# Substitutions in a minibinder against a Sphingomonas DUF4402 domain-containing protein

The target was a DUF4402 domain-containing protein from Sphingomonas.

Target sequence: MPRRFITSCPRTCVGAATVLCALLASTSASATAVAGAASVTIVAPVIAREEAPLAFGSIDSSSSGVVLTVNPDGTTRCSRAASCTGRASPAIFALTGTAGERVGVTVTDHATLSSAAGDSLQVALTLGSPQLDLIAGKARVAIGGEIIVPAGQAPGGYHGAFHVDVDYQ

Starting binder sequence: MRYELKKSDRHVLLAEESDDGKRYRAFLRRKGKEILLWEGNSKSKFERYIKNMREFFEEIVAMD

Co-folded model of the target and the binder:
Amino acid sequence: MPRRFITSCPRTCVGAATVLCALLASTSASATAVAGAASVTIVAPVIAREEAPLAFGSIDSSSSGVVLTVNPDGTTRCSRAASCTGRASPAIFALTGTAGERVGVTVTDHATLSSAAGDSLQVALTLGSPQLDLIAGKARVAIGGEIIVPAGQAPGGYHGAFHVDVDYQ
Amino acid sequence: MRYELKKSDRHVLLAEESDDGKRYRAFLRRKGKEILLWEGNSKSKFERYIKNMREFFEEIVAMD
């Protein structure tokens, strides 16, 4: 069927169709339309993976107490340098999510480290940045800590865990 | 019950014993923050810990 409107109007109905077409022409002028737009962004879940644990190395508190601070930037401070040996370094978590989005990070205030003998120490946790941009869908979270070890703390390997929460902002 | 073990101008060493006598805690208040130092259920371990921390307190204060 041709799309020409002239062919759909027969010559014998021109007069009556003209009056009817004029009335329909005024109703076709009422074809006011406004286009609306809609959009949505679907984000990928944020996935966090531990790349490095929070580590304090080895601490000798047999003769005096020791304060060891591990900063999120990787720097450390030991109150008695000879008493702090081995690797002391912040925890690092790799985040993956939707590029260009921002995430908020929280961490528990402290972690309990326990030995096999049932002795414990507390670590005060320090978050490097509470908010991060996912550049190319990626970011890294650094978590430091401070441990205060009194003289004569029971020897042994001390281990524990902490929780990190990450949400889109 | 919560009580002071030692105090200086900007630091307070605190002890806490639960009302049921089954939980003991030690804290350091510093820079407007309170840091949990120790938690346990053994009174003898707690008393040994706080004795050692009282001796260490002045060194902690000097580090700030």

Every structure and binding verdict here was computed rather than measured.

## p.Met63Tyr

Carrying p.Met63Tyr, the predicted complex appeared more stable than that of the starting design. Met63, on the binder's helix, had rested against target Val67 and Ser79, with its backbone hydrogen-bonded to target Arg77. Tyrosine kept all of this, packed against Arg77, and added hydrogen bonds to target Thr69 and the Arg77 backbone. Binder Ile60 also settled against target Ile148. A ring tipped with a hydroxyl probably suited this partly greasy, partly polar patch. This variant became the running best.

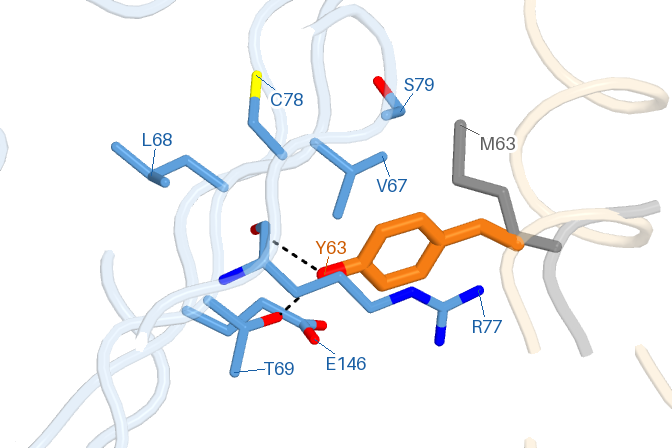
The p.Met63Tyr site, with the old side chain in gray, the new one in orange, and target residues including Val67, Thr69, Arg77 and Ser79 in blue. Each close-up shows one of several predicted models, with close polar atoms joined by dashes; some don't hold up in repeat predictions, and the text doesn't count them.

## p.Glu39Ala and p.Tyr63Gln

With p.Glu39Ala and p.Tyr63Gln, predicted engagement with the target faded sharply. Position 39, on the binder's fourth strand, only grazed the target before and after. Binder Gln63 retained just the packing on target Ser79, and binder Ile60 left target Ile148. Glutamine can hydrogen-bond but lacks a broad ring, which made it the likelier culprit, though neither substitution was tested alone.

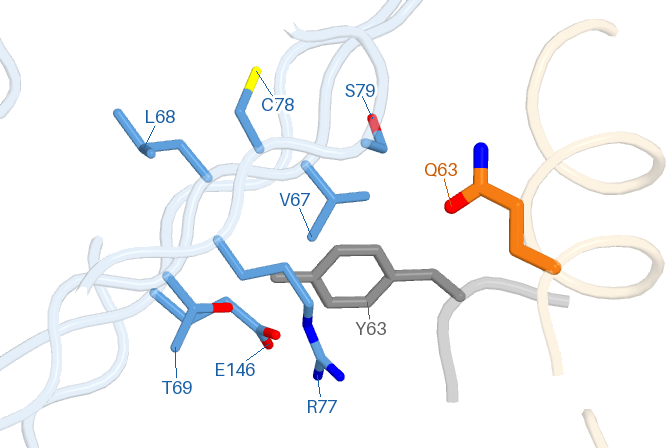
Binder p.Tyr63Gln beside target Val67, Thr69, Arg77 and Ser79.

## p.Leu37Phe and p.Ile60Phe

According to the model, p.Leu37Phe with p.Ile60Phe likely diminished binding greatly. Leu37 on the binder's fourth strand and Ile60 on its helix had both leaned on target Ile148. The variant could not be placed reliably, so there were no new contacts to read. Bulkier rings converging on the same isoleucine may have crowded it.

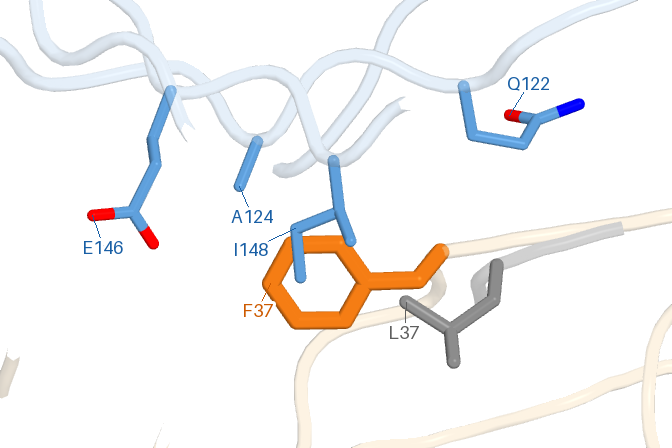
Binder p.Leu37Phe with target Gln122, Ala124, Glu146 and Ile148.

## p.Leu36Ala and p.Phe56Leu

Carrying p.Leu36Ala and p.Phe56Leu, the modelled complex appeared far less stable than the running best. Phe56, on the binder's helix, had spread across target Gly65, Val66, Val67 and Ile148, whereas leucine reached only Gly65. On the fourth strand, binder position 36 traded target Gln122 for His110. Both side chains shrank, so less nonpolar surface was probably buried.

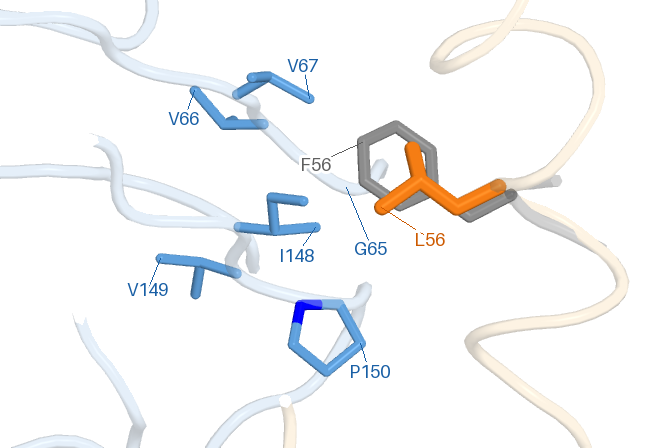
Binder p.Phe56Leu near target Gly65, Val66, Val67 and Ile148.

## p.Asn52Gly and p.Glu59Ser

The p.Asn52Gly and p.Glu59Ser variant's predicted engagement remained about steady, and the running best was kept. Binder Asn52 had hydrogen-bonded to the backbone of target Ala151, while glycine merely brushed target Pro150. Binder Glu59 had formed a salt bridge with target Arg80, while serine found no lasting partner. Neither helix contact seemed essential, perhaps because water competes well for exposed polar groups.

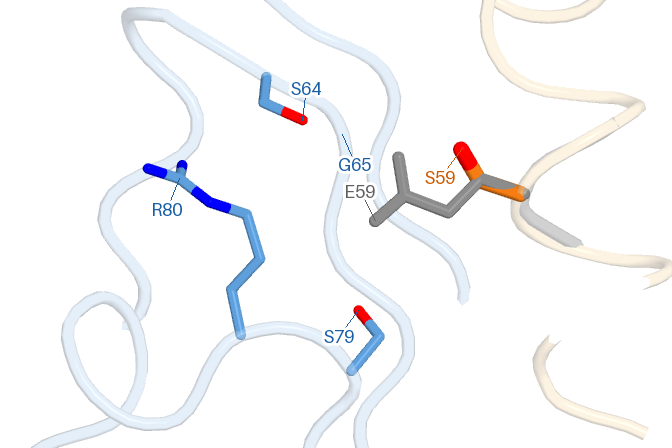
Binder p.Glu59Ser with target Ser64, Gly65, Ser79 and Arg80.

## p.Asn52Trp and p.Tyr63Val

Together, p.Asn52Trp and p.Tyr63Val were predicted to weaken binding severely. No trustworthy bound arrangement emerged. Valine was probably too short to replace binder Tyr63 against target Thr69 and Arg77, and tryptophan may have been too large beside target Ala151, but their effects could not be separated.

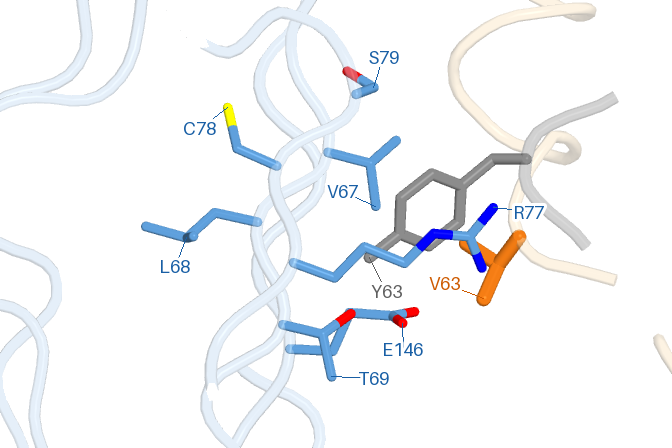
Binder p.Tyr63Val, laid onto the earlier design's pose, near target Val67, Thr69, Arg77 and Ser79.

## p.Leu37Tyr and p.Glu59Trp

With p.Leu37Tyr and p.Glu59Trp, the computed complex appeared much less stable than the running best. Binder Leu37 had touched target Ile148 and binder Glu59 had paired with target Arg80, but the variant's placement was uncertain. Since losing that salt bridge had been tolerated earlier, added bulk at either position was the more plausible cause.

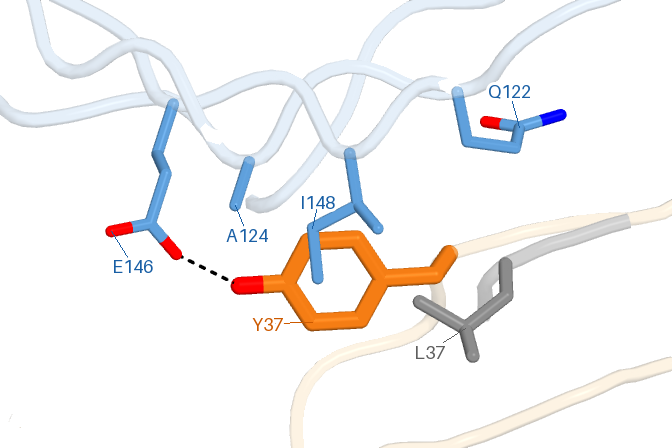
Binder p.Leu37Tyr near target Gln122, Ala124, Glu146 and Ile148.

## p.Trp38Phe and p.Tyr63Leu

The p.Trp38Phe and p.Tyr63Leu variant's engagement likely faded in the model. Either ring at binder position 38 only skimmed target Ser120 and Gln122. Binder Leu63 still packed against target Val67 and Ser79 but lost Thr69 and Arg77, and binder Ile60 slipped off target Ile148. New contacts elsewhere, including binder Glu39 with target Ser120 and binder Lys45 with target Gly118, did not compensate. Hydrophobic packing alone seemed a poor replacement for tyrosine.

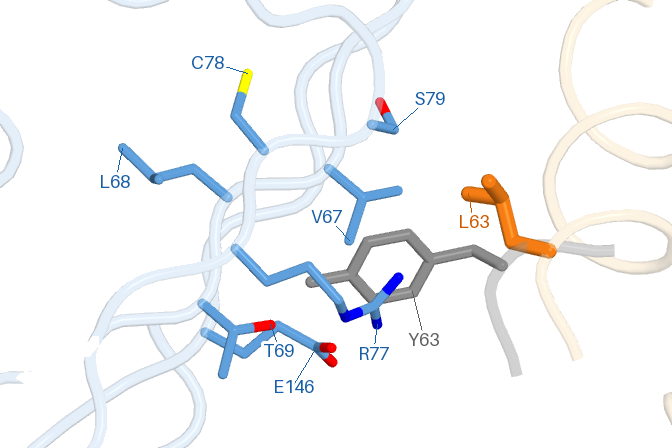
Binder p.Tyr63Leu with target Val67, Thr69, Arg77 and Ser79.

## p.Asn52Ile

By the model's account, p.Asn52Ile likely diminished binding greatly. The binder no longer had a dependable placement. Losing the hydrogen bond to target Ala151 could hardly explain this, since the glycine variant had lost it too. More likely, a branched, greasy side chain fitted badly beside the target's Pro150 and Ala151 loop, consistent with the tryptophan variant's poor showing.

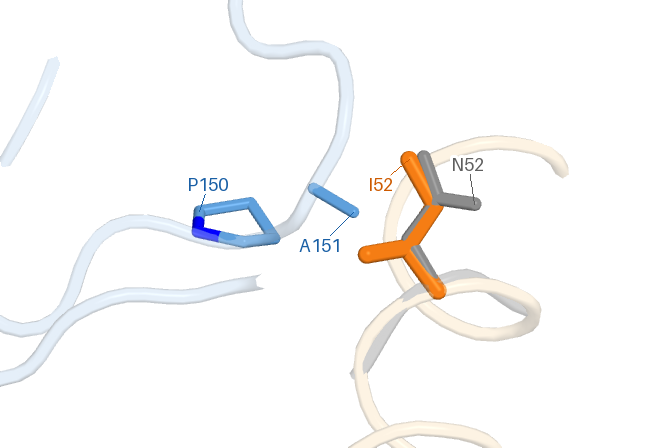
Binder p.Asn52Ile, overlaid on the earlier design's pose, beside target Pro150 and Ala151.

## p.Phe56Leu

Carrying p.Phe56Leu alone, the predicted complex appeared less stable than the running best. Leucine again kept target Gly65 and gave up Val66, Val67 and Ile148, probably for lack of reach. A new hydrogen bond from binder Glu59 to target Ser79 did not make up the difference. The drop was smaller than when p.Leu36Ala accompanied it, suggesting that alanine had carried its own cost.

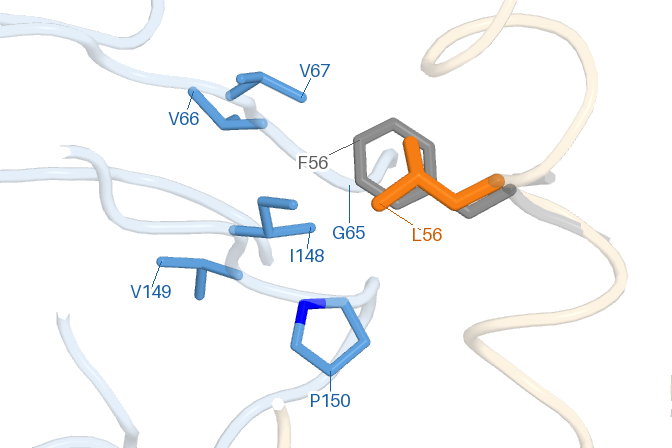
Binder p.Phe56Leu with target Gly65, Val66, Val67, Ile148 and Pro150.

## p.Phe56Leu and p.Tyr63Lys

When p.Phe56Leu was paired with p.Tyr63Lys, predicted engagement fell steeply. The model settled on no convincing complex. This was a larger loss than with leucine alone, so lysine apparently added harm, perhaps by removing the ring and bringing positive charge near target Arg77.

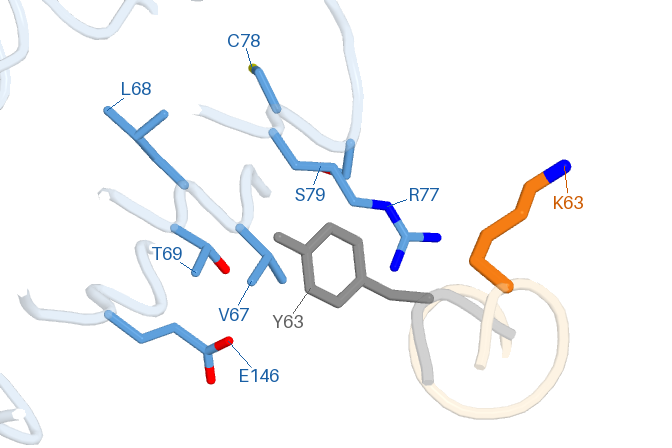
Binder p.Tyr63Lys, laid onto the earlier design's pose, near target Val67, Thr69, Arg77 and Glu146.

## p.Leu37Arg and p.Glu59Ile

The model indicated that p.Leu37Arg with p.Glu59Ile likely reduced binding by a wide margin. Binder Arg37 lost target Ile148, and binder Ile59 could not pair with target Arg80. The interface also shifted: binder Ile35 took up Ile148, binder Leu36 moved from target Gln122 to Pro150, and binder Tyr49 and Asn52 released target Pro150 and Ala151, respectively. A charge beside the hydrophobic patch may have forced this rearrangement.

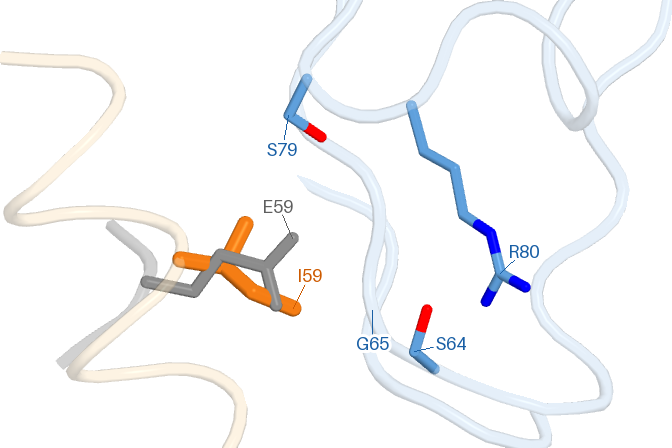
Binder p.Glu59Ile near target Ser64, Gly65, Ser79 and Arg80.

## p.Met53Phe and p.Phe56Glu

With p.Met53Phe and p.Phe56Glu, the modelled complex appeared far less stable than the running best. Binder Met53 had covered target Ile148 and Pro150, a helical turn from binder Phe56. The new geometry was too uncertain to interpret. Burying glutamate on this nonpolar surface would be costly, and a rigid ring at position 53 may also have fitted poorly.

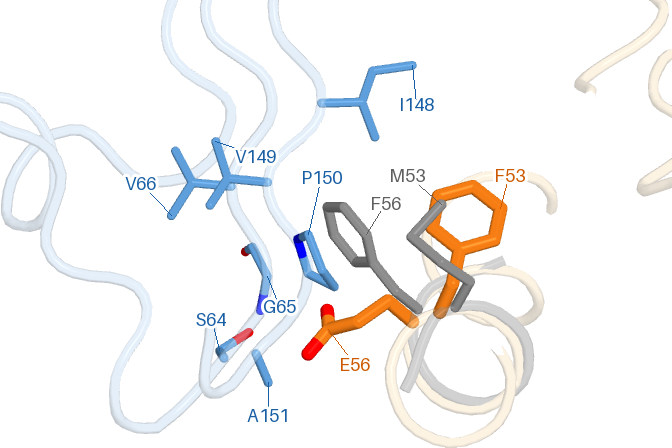
Binder p.Phe56Glu and p.Met53Phe, overlaid on the earlier design's pose, with target Gly65, Val66, Ile148 and Pro150.

## p.Glu59Lys and p.Tyr63Ser

The p.Glu59Lys and p.Tyr63Ser variant's expected engagement faded drastically. No reliable binding mode was found. Lysine put a like charge where the binder had paired with target Arg80, and serine offered a hydroxyl without tyrosine's reach toward target Thr69. Either could have contributed.

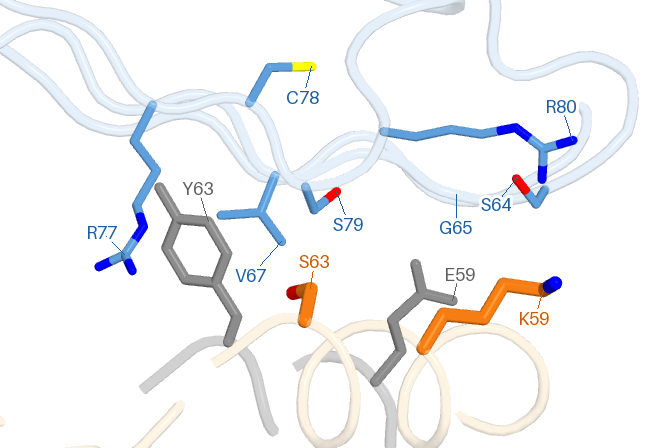
Binder p.Tyr63Ser and p.Glu59Lys with target Val67, Arg77, Ser79 and Arg80.

## p.Leu36Ile

From what the model said, p.Leu36Ile likely had little effect on binding. Isoleucine kept target Gln122 and added His110, while binder Ile35 met target Ala124. The extra contacts brought no clear benefit from this swap between similarly sized hydrophobic residues, and the running best still carried only p.Met63Tyr.

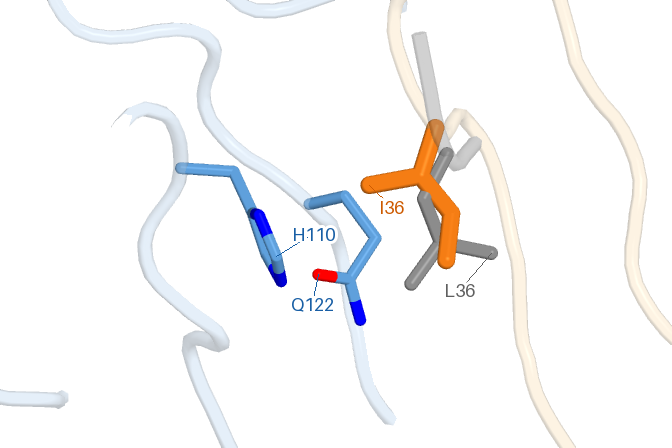
Binder p.Leu36Ile beside target His110 and Gln122.

## p.Leu36Phe and p.Phe56Met

Carrying p.Leu36Phe and p.Phe56Met, the predicted complex appeared more stable than the running best. Binder Phe36 lay against target His110 as well as Gln122, both flat-ended side chains that can suit a ring. Binder Met56 kept target Gly65, Val66 and Ile148 and exchanged Val67 for Pro150, while binder Glu59 gained a hydrogen bond to target Ser79. Long, flexible methionine apparently reached where leucine had not. Neither substitution could be credited alone, and both were carried forward.

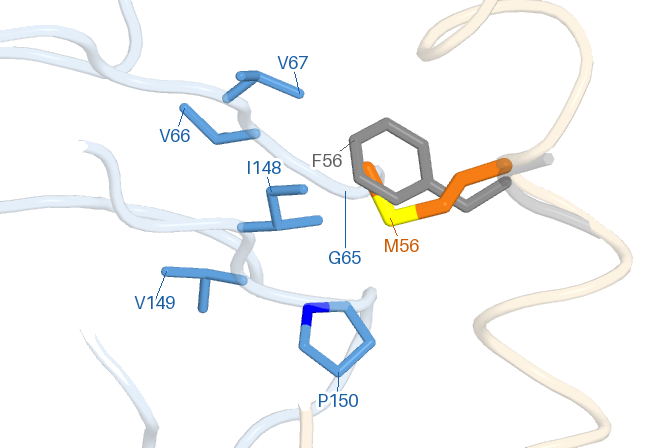
Binder p.Phe56Met with target Gly65, Val66, Val67, Ile148 and Pro150.

## p.Lys31Arg and p.Glu59Gln

With p.Lys31Arg and p.Glu59Gln, predicted engagement intensified. Position 31, in a binder loop, had no persistent target contact either way. Binder Gln59 gave up the salt bridge to target Arg80 and the packing on Ser79, kept the Ser79 hydrogen bond, and gained another to the target Gly65 backbone. An amide can donate hydrogen bonds where a carboxylate cannot, which may explain the gain, although it was not isolated. Both substitutions joined the running best.

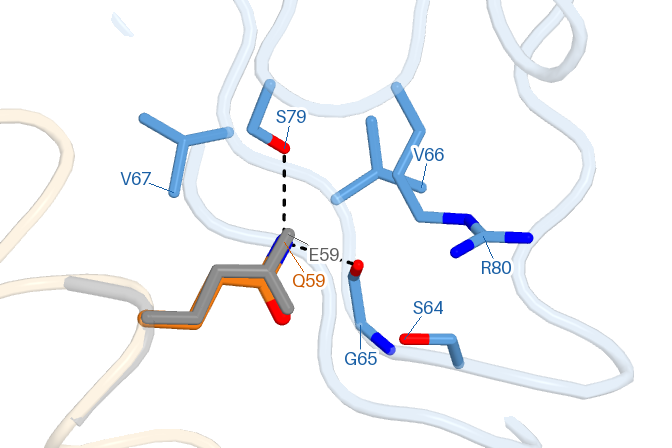
Binder p.Glu59Gln near target Gly65, Ser79 and Arg80.

## p.Ile35Thr and p.Leu37Phe

In the model, p.Ile35Thr with p.Leu37Phe likely diminished binding greatly. Both original strand residues had made only glancing contact in the running best. Binder Thr35 now packed against target His110 and Ala124, and binder Phe37 met target Ile148 and formed a backbone-to-backbone hydrogen bond with target Gln122. Binder Gln59 also bonded to target Ser64, while binder Met53 lost target Pro150. These mostly added contacts did not explain the drop, and the variant was set aside.

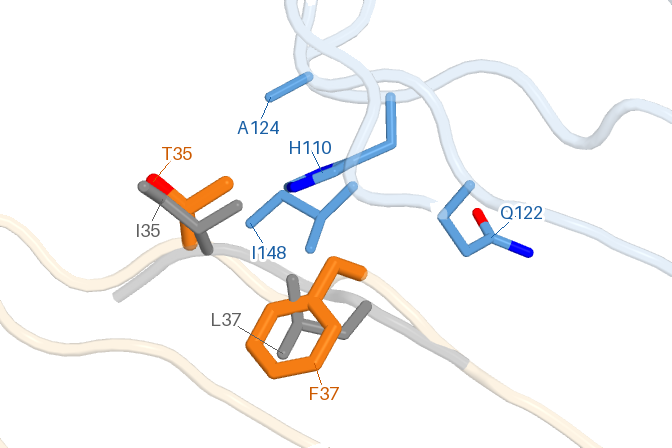
Binder p.Leu37Phe and p.Ile35Thr with target His110, Gln122, Ala124 and Ile148.

## The final design

The overall best carried p.Lys31Arg, p.Leu36Phe, p.Phe56Met, p.Glu59Gln and p.Met63Tyr. It was predicted to bind far better than the starting design, with a confidently modelled interface.

Final binder sequence: MRYELKKSDRHVLLAEESDDGKRYRAFLRRRGKEIFLWEGNSKSKFERYIKNMREMFEQIVAYD

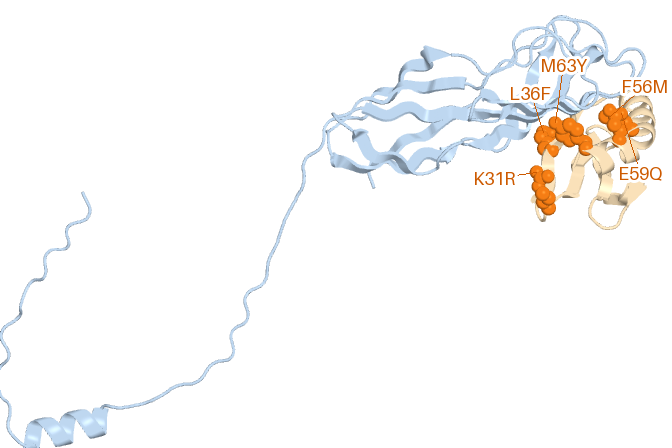
The whole final complex, with the target in pale blue, the binder in pale orange, and side chains that differ from the start as orange spheres.

## What this target wants from a binder

The predictions favored hydrophobic cover over target Ile148 and Pro150, supplied by binder Tyr49, Met53, Met56 and Ile60. Binder position 56 seemed to need the reach of methionine or phenylalanine. Tyrosine at binder position 63, packing and hydrogen-bonding around target Val67, Thr69 and Arg77, gave the only gain traced to a single substitution.

Around that core, the predictions favored a sizeable hydrophobic residue at binder position 36 against target His110 and Gln122, a compact residue at 52, and glutamine at 59, with the evidence coming largely from paired substitutions. The final model also held salt bridges from binder Arg30 to target Glu146 and binder Lys45 to target Asp119, whose importance went untested.

On the binder, the predictions argued against isoleucine at 52, leucine at 56 and replacing Tyr63. Less directly, they argued against charge on the hydrophobic patch, rings at 53 or 60, and anything larger than leucine at 37.